Interviewer: The target is an antitoxin from Lactobacillaceae, possibly a single domain of it, and the binder is an antibody Fv, numbered sequentially along each chain.

Target: MTTITTNLDNARHHLNKLTDDIIEFNDHVIVTKPNSENVVIMSEDEFRSWKETLYLLKSEENRQALNKSIDQLKSVSIKTLSAADWHRLND

Starting design: VH: EVQLVESGGGLVQPKGSLKLSCAASGFIFLLNEMNWVRQAPGKGLEWVARIDLKMHNYATYYADSVKDRFTISRDDSQSMLYLQMNNLKTEDTAMYYCVRSLPFLIQLLLGDDKNYWGQGTLVTVSA VL: DIQMTQSTSSLSASLGDRVTISCRASQDIYNVVNWYQQKPDGTVKVLIYYSSILASGVPSRFSGSGSGTDYSLTISNLEQEDIATYFCQQDRRYTWTFGGGTKLEIK

A model of the two together, with the target as the first chain:
Amino acid sequence: MTTITTNLDNARHHLNKLTDDIIEFNDHVIVTKPNSENVVIMSEDEFRSWKETLYLLKSEENRQALNKSIDQLKSVSIKTLSAADWHRLND
Amino acid sequence: EVQLVESGGGLVQPKGSLKLSCAASGFIFLLNEMNWVRQAPGKGLEWVARIDLKMHNYATYYADSVKDRFTISRDDSQSMLYLQMNNLKTEDTAMYYCVRSLPFLIQLLLGDDKNYWGQGTLVTVSA
Amino acid sequence: DIQMTQSTSSLSASLGDRVTISCRASQDIYNVVNWYQQKPDGTVKVLIYYSSILASGVPSRFSGSGSGTDYSLTISNLEQEDIATYFCQQDRRYTWTFGGGTKLEIK
């Protein structure tokens, strides 16, 4: 799969081939318009797959950020980590 | 820091086999297309193989020179890329690089630099 | 396969010069072109991706341009550290192909 760029006239004149190529090769197409008001064409399946994948990655990053903060607190002082300190982390 | 560390290179006889590995860190491995590129001594760069994402069924592509002899694979849970090389020939002698890539649209969405190269691992095929 | 041709295999220039390296594709590749620098020690890094986008950490004296089948890399104000071999590479379809490389030397 690749990202390619074409202008609006080319997209309009070759839409059938362009969309057939998107399906066959899984291309992402940027269609240029004046004033950088560009649009993107991709298959519906590709769009859905990316939406799912990015959603799962957001959740993983949030979990990883939380675990990293807990590890940093533990490494600061194991001997002095009181219930109050632990509750402050979890508040 | 993005890191790609190749290993598994060495000296091997013709018709022999080797398996190369590439350990990846510092980026979201499962979102990246992964590639092997080689450079024979004193020669230019030659693309060897690519493996796509899980969402594209891990589709694989090979240069004609290695098709049916080499197998690219990946382990997303370990962030590892592999190249199984069978029936090796003297013309397979090269430095082998692990290379990651993203399509431009995905690079824009993630705000990530596109291509990073490992330092390479040397494969020498000699009688 | 799409062939990438760098017609100049080696190039000598002076410090401070402006150098342009050309690359031609055998068919339209819609700006899906990358430029790489390989230092004499063999390390490779991306300079330019998608024809004209400067990669992070690359000095602004590097620039890329082109469309269709004709692309170029320009280095302005040449510096000693720019001694390297420069490759263009296409990523339009399933396979990558590289140009033959242009070795840059400082005279």

How does it sit?

Designer: Heavy CDR-H1 and CDR-H2 lie against a target helix, around W50 and L57. CDR-H3 covers target M1 to T3 and the strand residues H28, I30 and V40. The light chain meets target T3 to T5 and the loop carrying F25 and D27. These structures and all the binding effects, however believable, are computed rather than measured.

Interviewer: With that as the template, what do heavy M55W, heavy F104T and light Y50V do?

Designer: They are predicted to diminish binding. In the template, heavy M55 rests on target S49 and W50, heavy F104 covers T3 and I30, and light Y50 hydrogen-bonds to T3 and T5. Valine cannot supply that hydroxyl, but the mutant has no reliable pose, so the cause is uncertain.

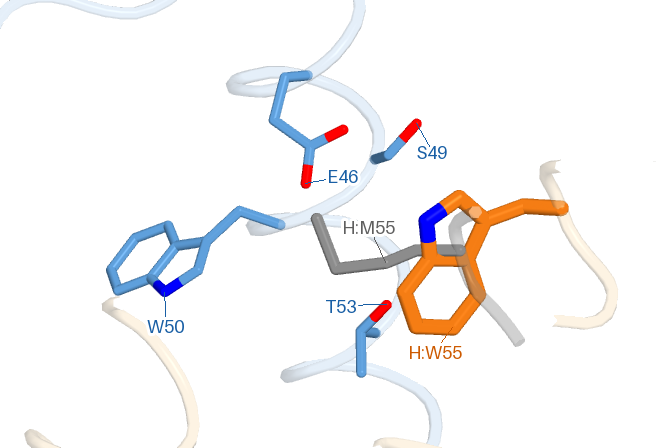
Heavy M55W near target E46, S49, W50 and T53, with the old side chain gray, the new one orange and target residues blue. Each close-up shows one of several predicted models, with close polar atoms joined by dashes; the text goes by what most predictions agree on, which may be fewer bonds.

Interviewer: And heavy I28K and L53V with light Y30S?

Designer: That mutant is a poorer predicted binder. Heavy I28 touches target L57, heavy L53 touches W50, and light Y30 lies on I4. Adding a charge and shortening two side chains plausibly weakens these nonpolar contacts, though the mutant cannot be placed with confidence.

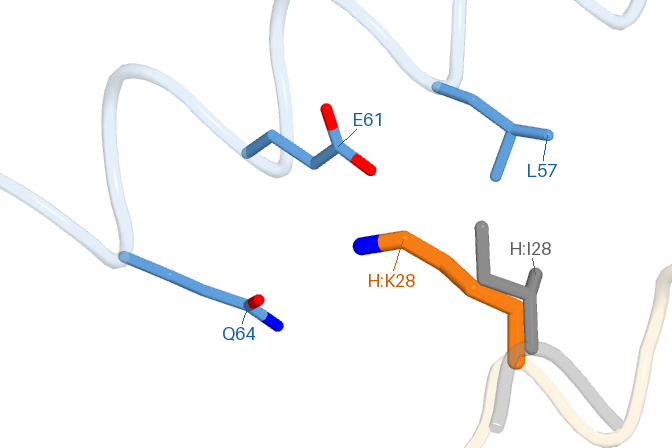
Heavy I28K, overlaid on the template's pose, near target L57, E61 and Q64.

Interviewer: What about heavy D52N and F104I with light Y50V?

Designer: A predicted loss, again without a dependable pose. Heavy D52 only grazes target M1, while the other changes remove aromatic rings from T3. Both mutants with light Y50V fare worse, but both also alter heavy F104, so the effects cannot be separated.

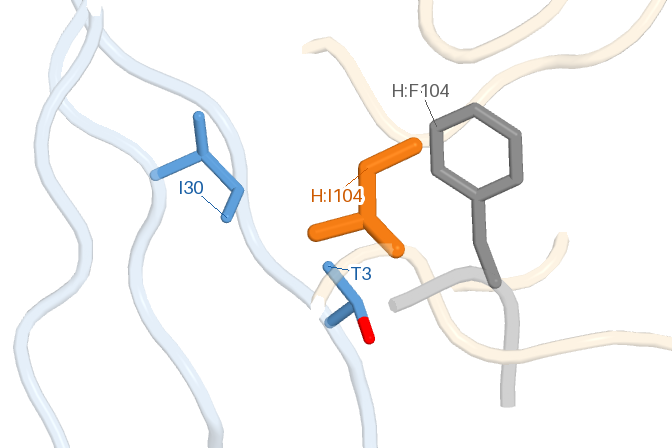
Heavy F104I beside target T3 and I30.

Interviewer: How about heavy F104L and L105V with light V32A and Y94P?

Designer: This set is predicted to boost binding and becomes the template. Heavy L104 keeps target T3 and I30 and adds V40. Heavy V105 gives up the strand contacts, including a backbone hydrogen bond to T3, and settles on W50, as does heavy P103. Heavy E33 and L53 now reach M1. The light changes largely let go of I4 and F25. The gain may come from CDR-H3 fitting better between strands and helix, though no change is tested alone.

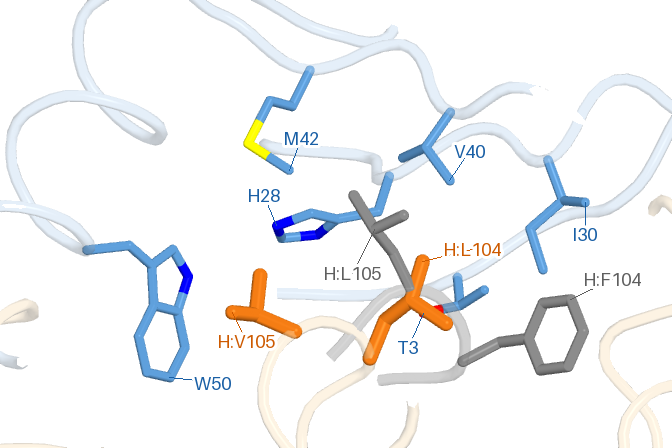
Heavy L105V and F104L near target T3, I30, V40 and W50, with the old binder overlaid on the new pose.

Interviewer: What follows from heavy D52E and light W96F?

Designer: The pair is computed to be unfavorable. Heavy E52, though longer, still only brushes target M1, and neither ring at light 96 holds a steady contact. Heavy E33 and L53 lose M1, and light Y30 loses a backbone hydrogen bond to T5, which may outweigh new packing on T53 and V40.

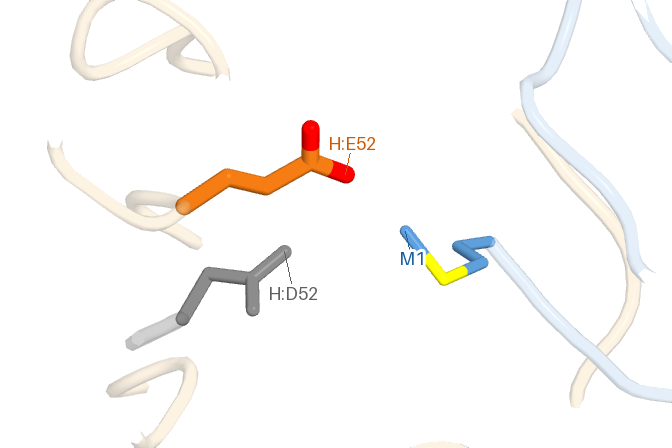
Heavy D52E beside target M1.

Interviewer: And heavy M55Y with light N31S?

Designer: A large predicted loss, with no trustworthy pose. Flexible heavy M55 fits against target S49 and W50, where a rigid ring may not. Light N31 hydrogen-bonds to the T5 backbone, which serine may be too short to reach.

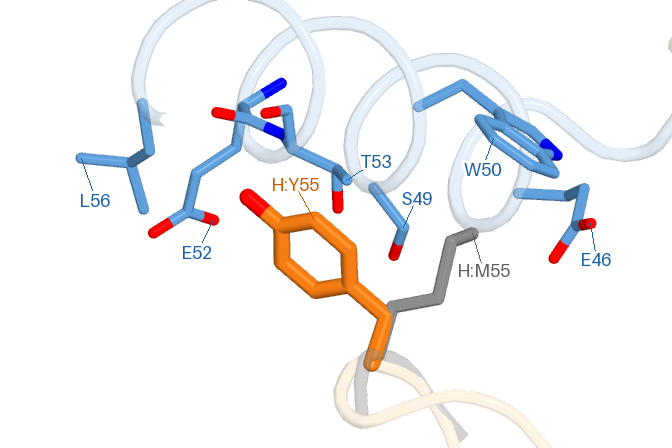
Heavy M55Y, overlaid on the template's pose, near target E46, S49, W50 and T53.

Interviewer: What of heavy S101E and D112E with light V33F?

Designer: The mutant is a better predicted binder, so it takes over as the template. None of these positions steadily touches the target, before or after. Light N31 gains packing on target T5, perhaps because its loop shifts, but the contacts do not really explain the result.

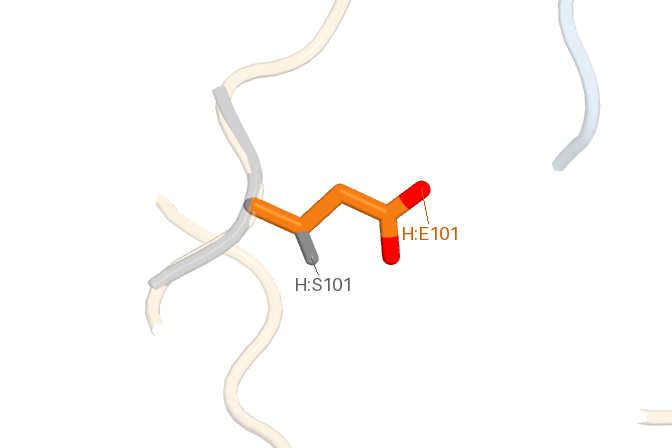
Heavy S101E, with no target residue near enough to draw.

Interviewer: Suppose the heavy chain takes E33F, D52E, L102P and V105F?

Designer: Predicted binding is about unchanged, and the template stays. Heavy F33 packs on target M1, as the glutamate does, and heavy E52 and R50 now hydrogen-bond to the M1 backbone. Heavy F105 spreads from W50 onto F47 and L54, while position 102 remains out of contact. However, heavy H56 loses M1 and N26, and heavy P103 loses M1, so the gains and losses may cancel.

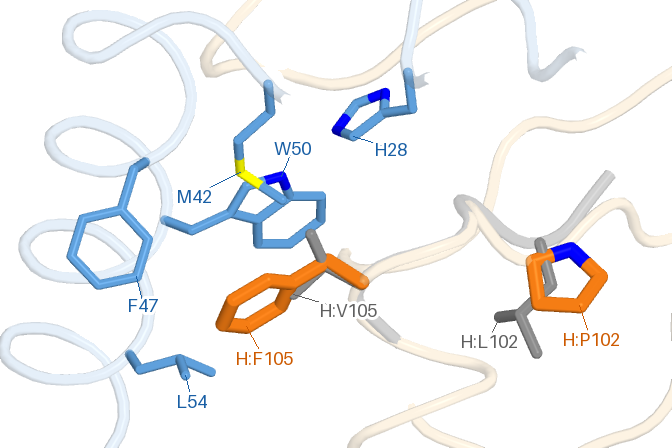
Heavy V105F and L102P, with target F47, W50 and L54.

Interviewer: How do heavy H56N and P103I with light R92Y fare?

Designer: They are computed to be strongly unfavorable. In the template, heavy H56 hydrogen-bonds to target N26 and E46, heavy P103 packs on M1 and W50, and light R92 forms a salt bridge with D27. Tyrosine lacks that charge, and replacing proline may loosen CDR-H3, but no convincing pose emerges to check either idea.

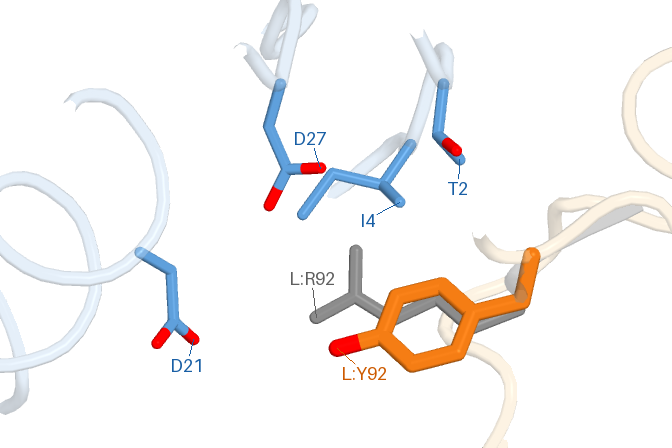
Light R92Y, overlaid on the template's pose, near target T2, I4, D21 and D27.

Interviewer: And heavy E33F and D52E with light W96F?

Designer: A predicted gain, and all three carry forward. Heavy F33 lies on target M1, heavy E52 and R50 hydrogen-bond to its backbone, and light F96 now packs on T2. Some contacts go, including heavy H56's bond to N26. The latter two changes give a predicted loss on an earlier template, and E52 makes its bond only in mutants containing F33. That suggests the ring helps position the methionine, so these changes may depend on one another.

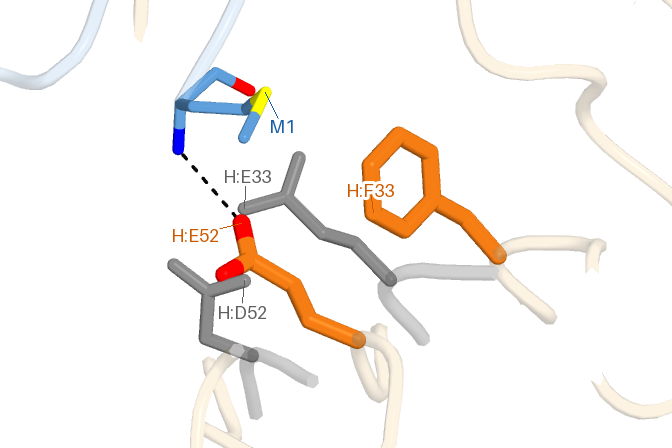
Heavy E33F and D52E around target M1.

Interviewer: What happens with heavy M55R, L104F, V105F and L110F?

Designer: They are predicted to diminish binding sharply, despite new contacts. Heavy R55 adds a salt bridge to target E46, F104 adds T3 and M42, and F105 reaches M42, F47 and L73. Position 110 trades R88 for S69. But the pose shifts, and heavy H56 loses its hydrogen bond to E46. Perhaps arginine competes for that acid, or the rings together are too bulky.

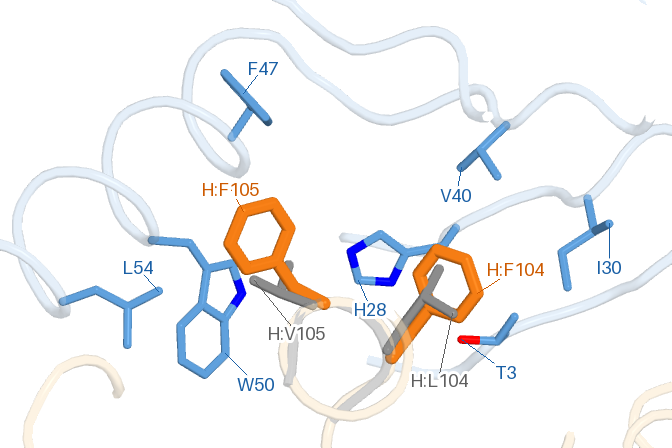
Heavy L104F and V105F near target I30, V40, F47 and W50, with the old binder overlaid on the new pose.

Interviewer: What about heavy L102A and L110K?

Designer: These are computed to be favorable and join the template. Neither residue at heavy 102 holds a target contact, and heavy K110 gives up leucine's packing on target R88. Lysine may suit an exposed spot better, but the contacts offer no explanation.

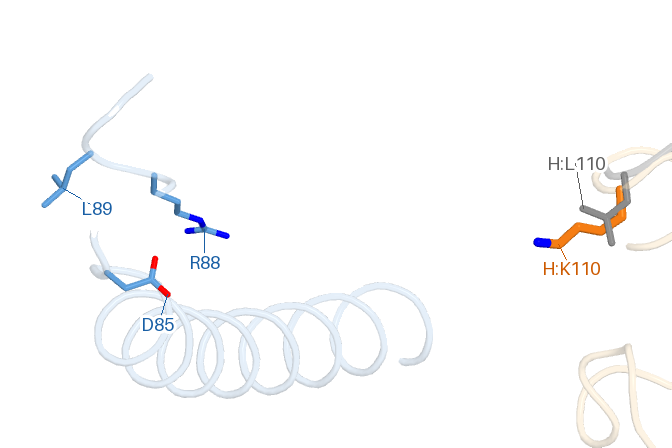
Heavy L110K near target D85, R88 and L89.

Interviewer: And heavy L30M and L31Y with light D91W and R93N?

Designer: That is a much poorer predicted binder. Heavy M30 moves from target L57 to E60, heavy Y31 extends from L57 onto T53 and L56, and light W91 gains a hold on T2 and T3. Yet light N93 loses arginine's salt bridge to D27, hydrogen bond to T2 and packing on F25. Light R92 and F96 also release T2. The added packing apparently cannot replace this network.

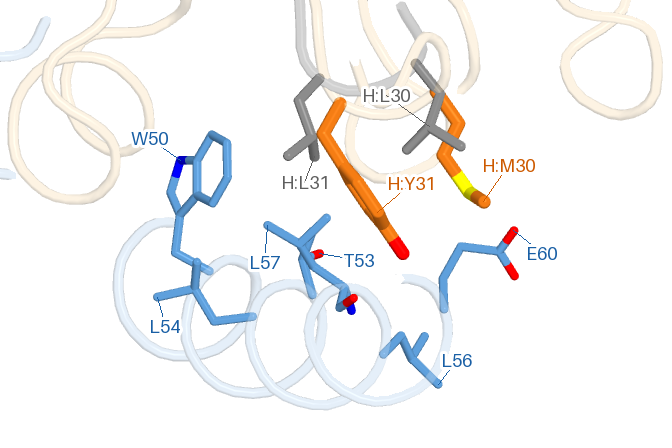
Heavy L31Y and L30M near target T53, L56, L57 and E60.

Interviewer: How does the heavy set F33L, E52K, L104E and L108I do?

Designer: It brings a steep predicted loss and no credible pose. The changes remove the ring on target M1, reverse the charge that bonds to its backbone, and put an acid where heavy L104 covers H28, I30 and V40. Each could be costly. Heavy L108 only skims V40, so it probably matters less.

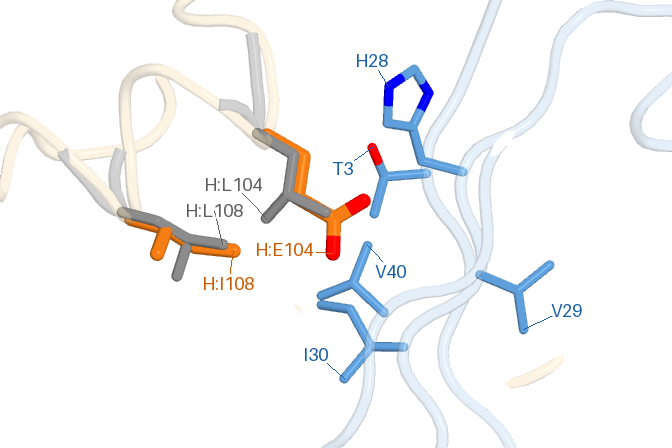
Heavy L104E and L108I, overlaid on the template's pose, near target H28, I30 and V40.

Interviewer: And heavy L30Y with light R92Q and R93D?

Designer: Predicted binding is greatly diminished. Both light arginines pair with target D27 in the template, and R92 also pairs with D21. The mutant sits differently: light Q92 meets Q64 and N67, light D93 scarcely reaches Q64, and heavy Y30 leaves L57. Swapping two positive charges for a neutral and a negative one beside those acids is a likely cause.

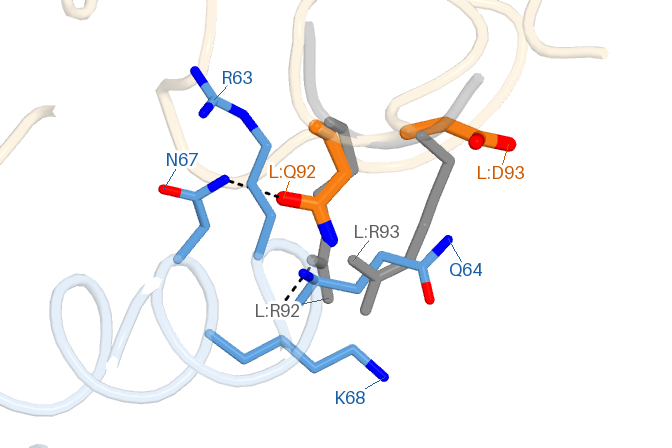
Light R92Q and R93D near target Q64 and N67, with the old binder overlaid on the new pose.

Interviewer: Which design comes out best overall?

Designer: The template carrying heavy E33F, D52E, S101E, L102A, F104L, L105V, L110K and D112E, with light V32A, V33F, Y94P and W96F. It is a far better predicted binder than the start, and its interface is modelled with confidence.

Final design: VH: EVQLVESGGGLVQPKGSLKLSCAASGFIFLLNFMNWVRQAPGKGLEWVARIELKMHNYATYYADSVKDRFTISRDDSQSMLYLQMNNLKTEDTAMYYCVREAPLVIQLLKGEDKNYWGQGTLVTVSA VL: DIQMTQSTSSLSASLGDRVTISCRASQDIYNAFNWYQQKPDGTVKVLIYYSSILASGVPSRFSGSGSGTDYSLTISNLEQEDIATYFCQQDRRPTFTFGGGTKLEIK

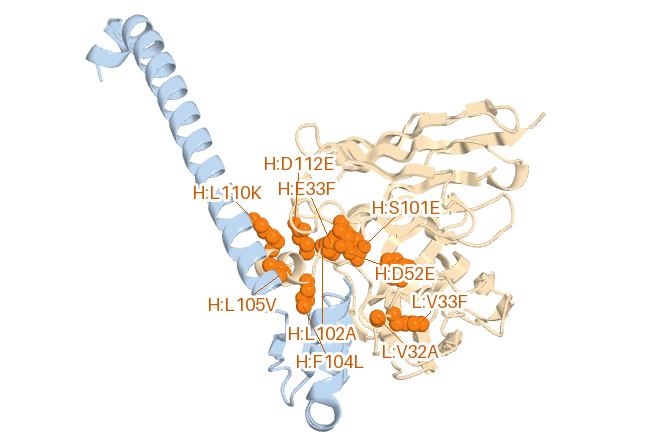
The whole final complex, with the target pale blue, the binder pale orange and side chains that differ from the start as orange spheres.

Interviewer: So what does this target want from a binder?

Designer: The predictions favor enclosing its N-terminus, with an aromatic ring at heavy 33 on M1, heavy R50 and E52 bonding to the M1 backbone, and light F96 on T2. Light Y30, N31 and Y50 hold target T3 to T5. The acids D21 and D27 call for arginines at light 92 and 93, and E46 pairs with heavy H56.

Elsewhere, they favor moderately sized nonpolar side chains: heavy L104 on the target strands, heavy L53, M55, P103, V105 and I106 around W50, and heavy L30 and L31 on L57.

They disfavor mutants that drop either light arginine, put an acid at heavy 104, replace heavy M55 with a ring or arginine, or add several bulky rings to CDR-H3 together. Since the changes come in groups, these preferences are inferences, and extra contacts alone do not ensure a predicted gain.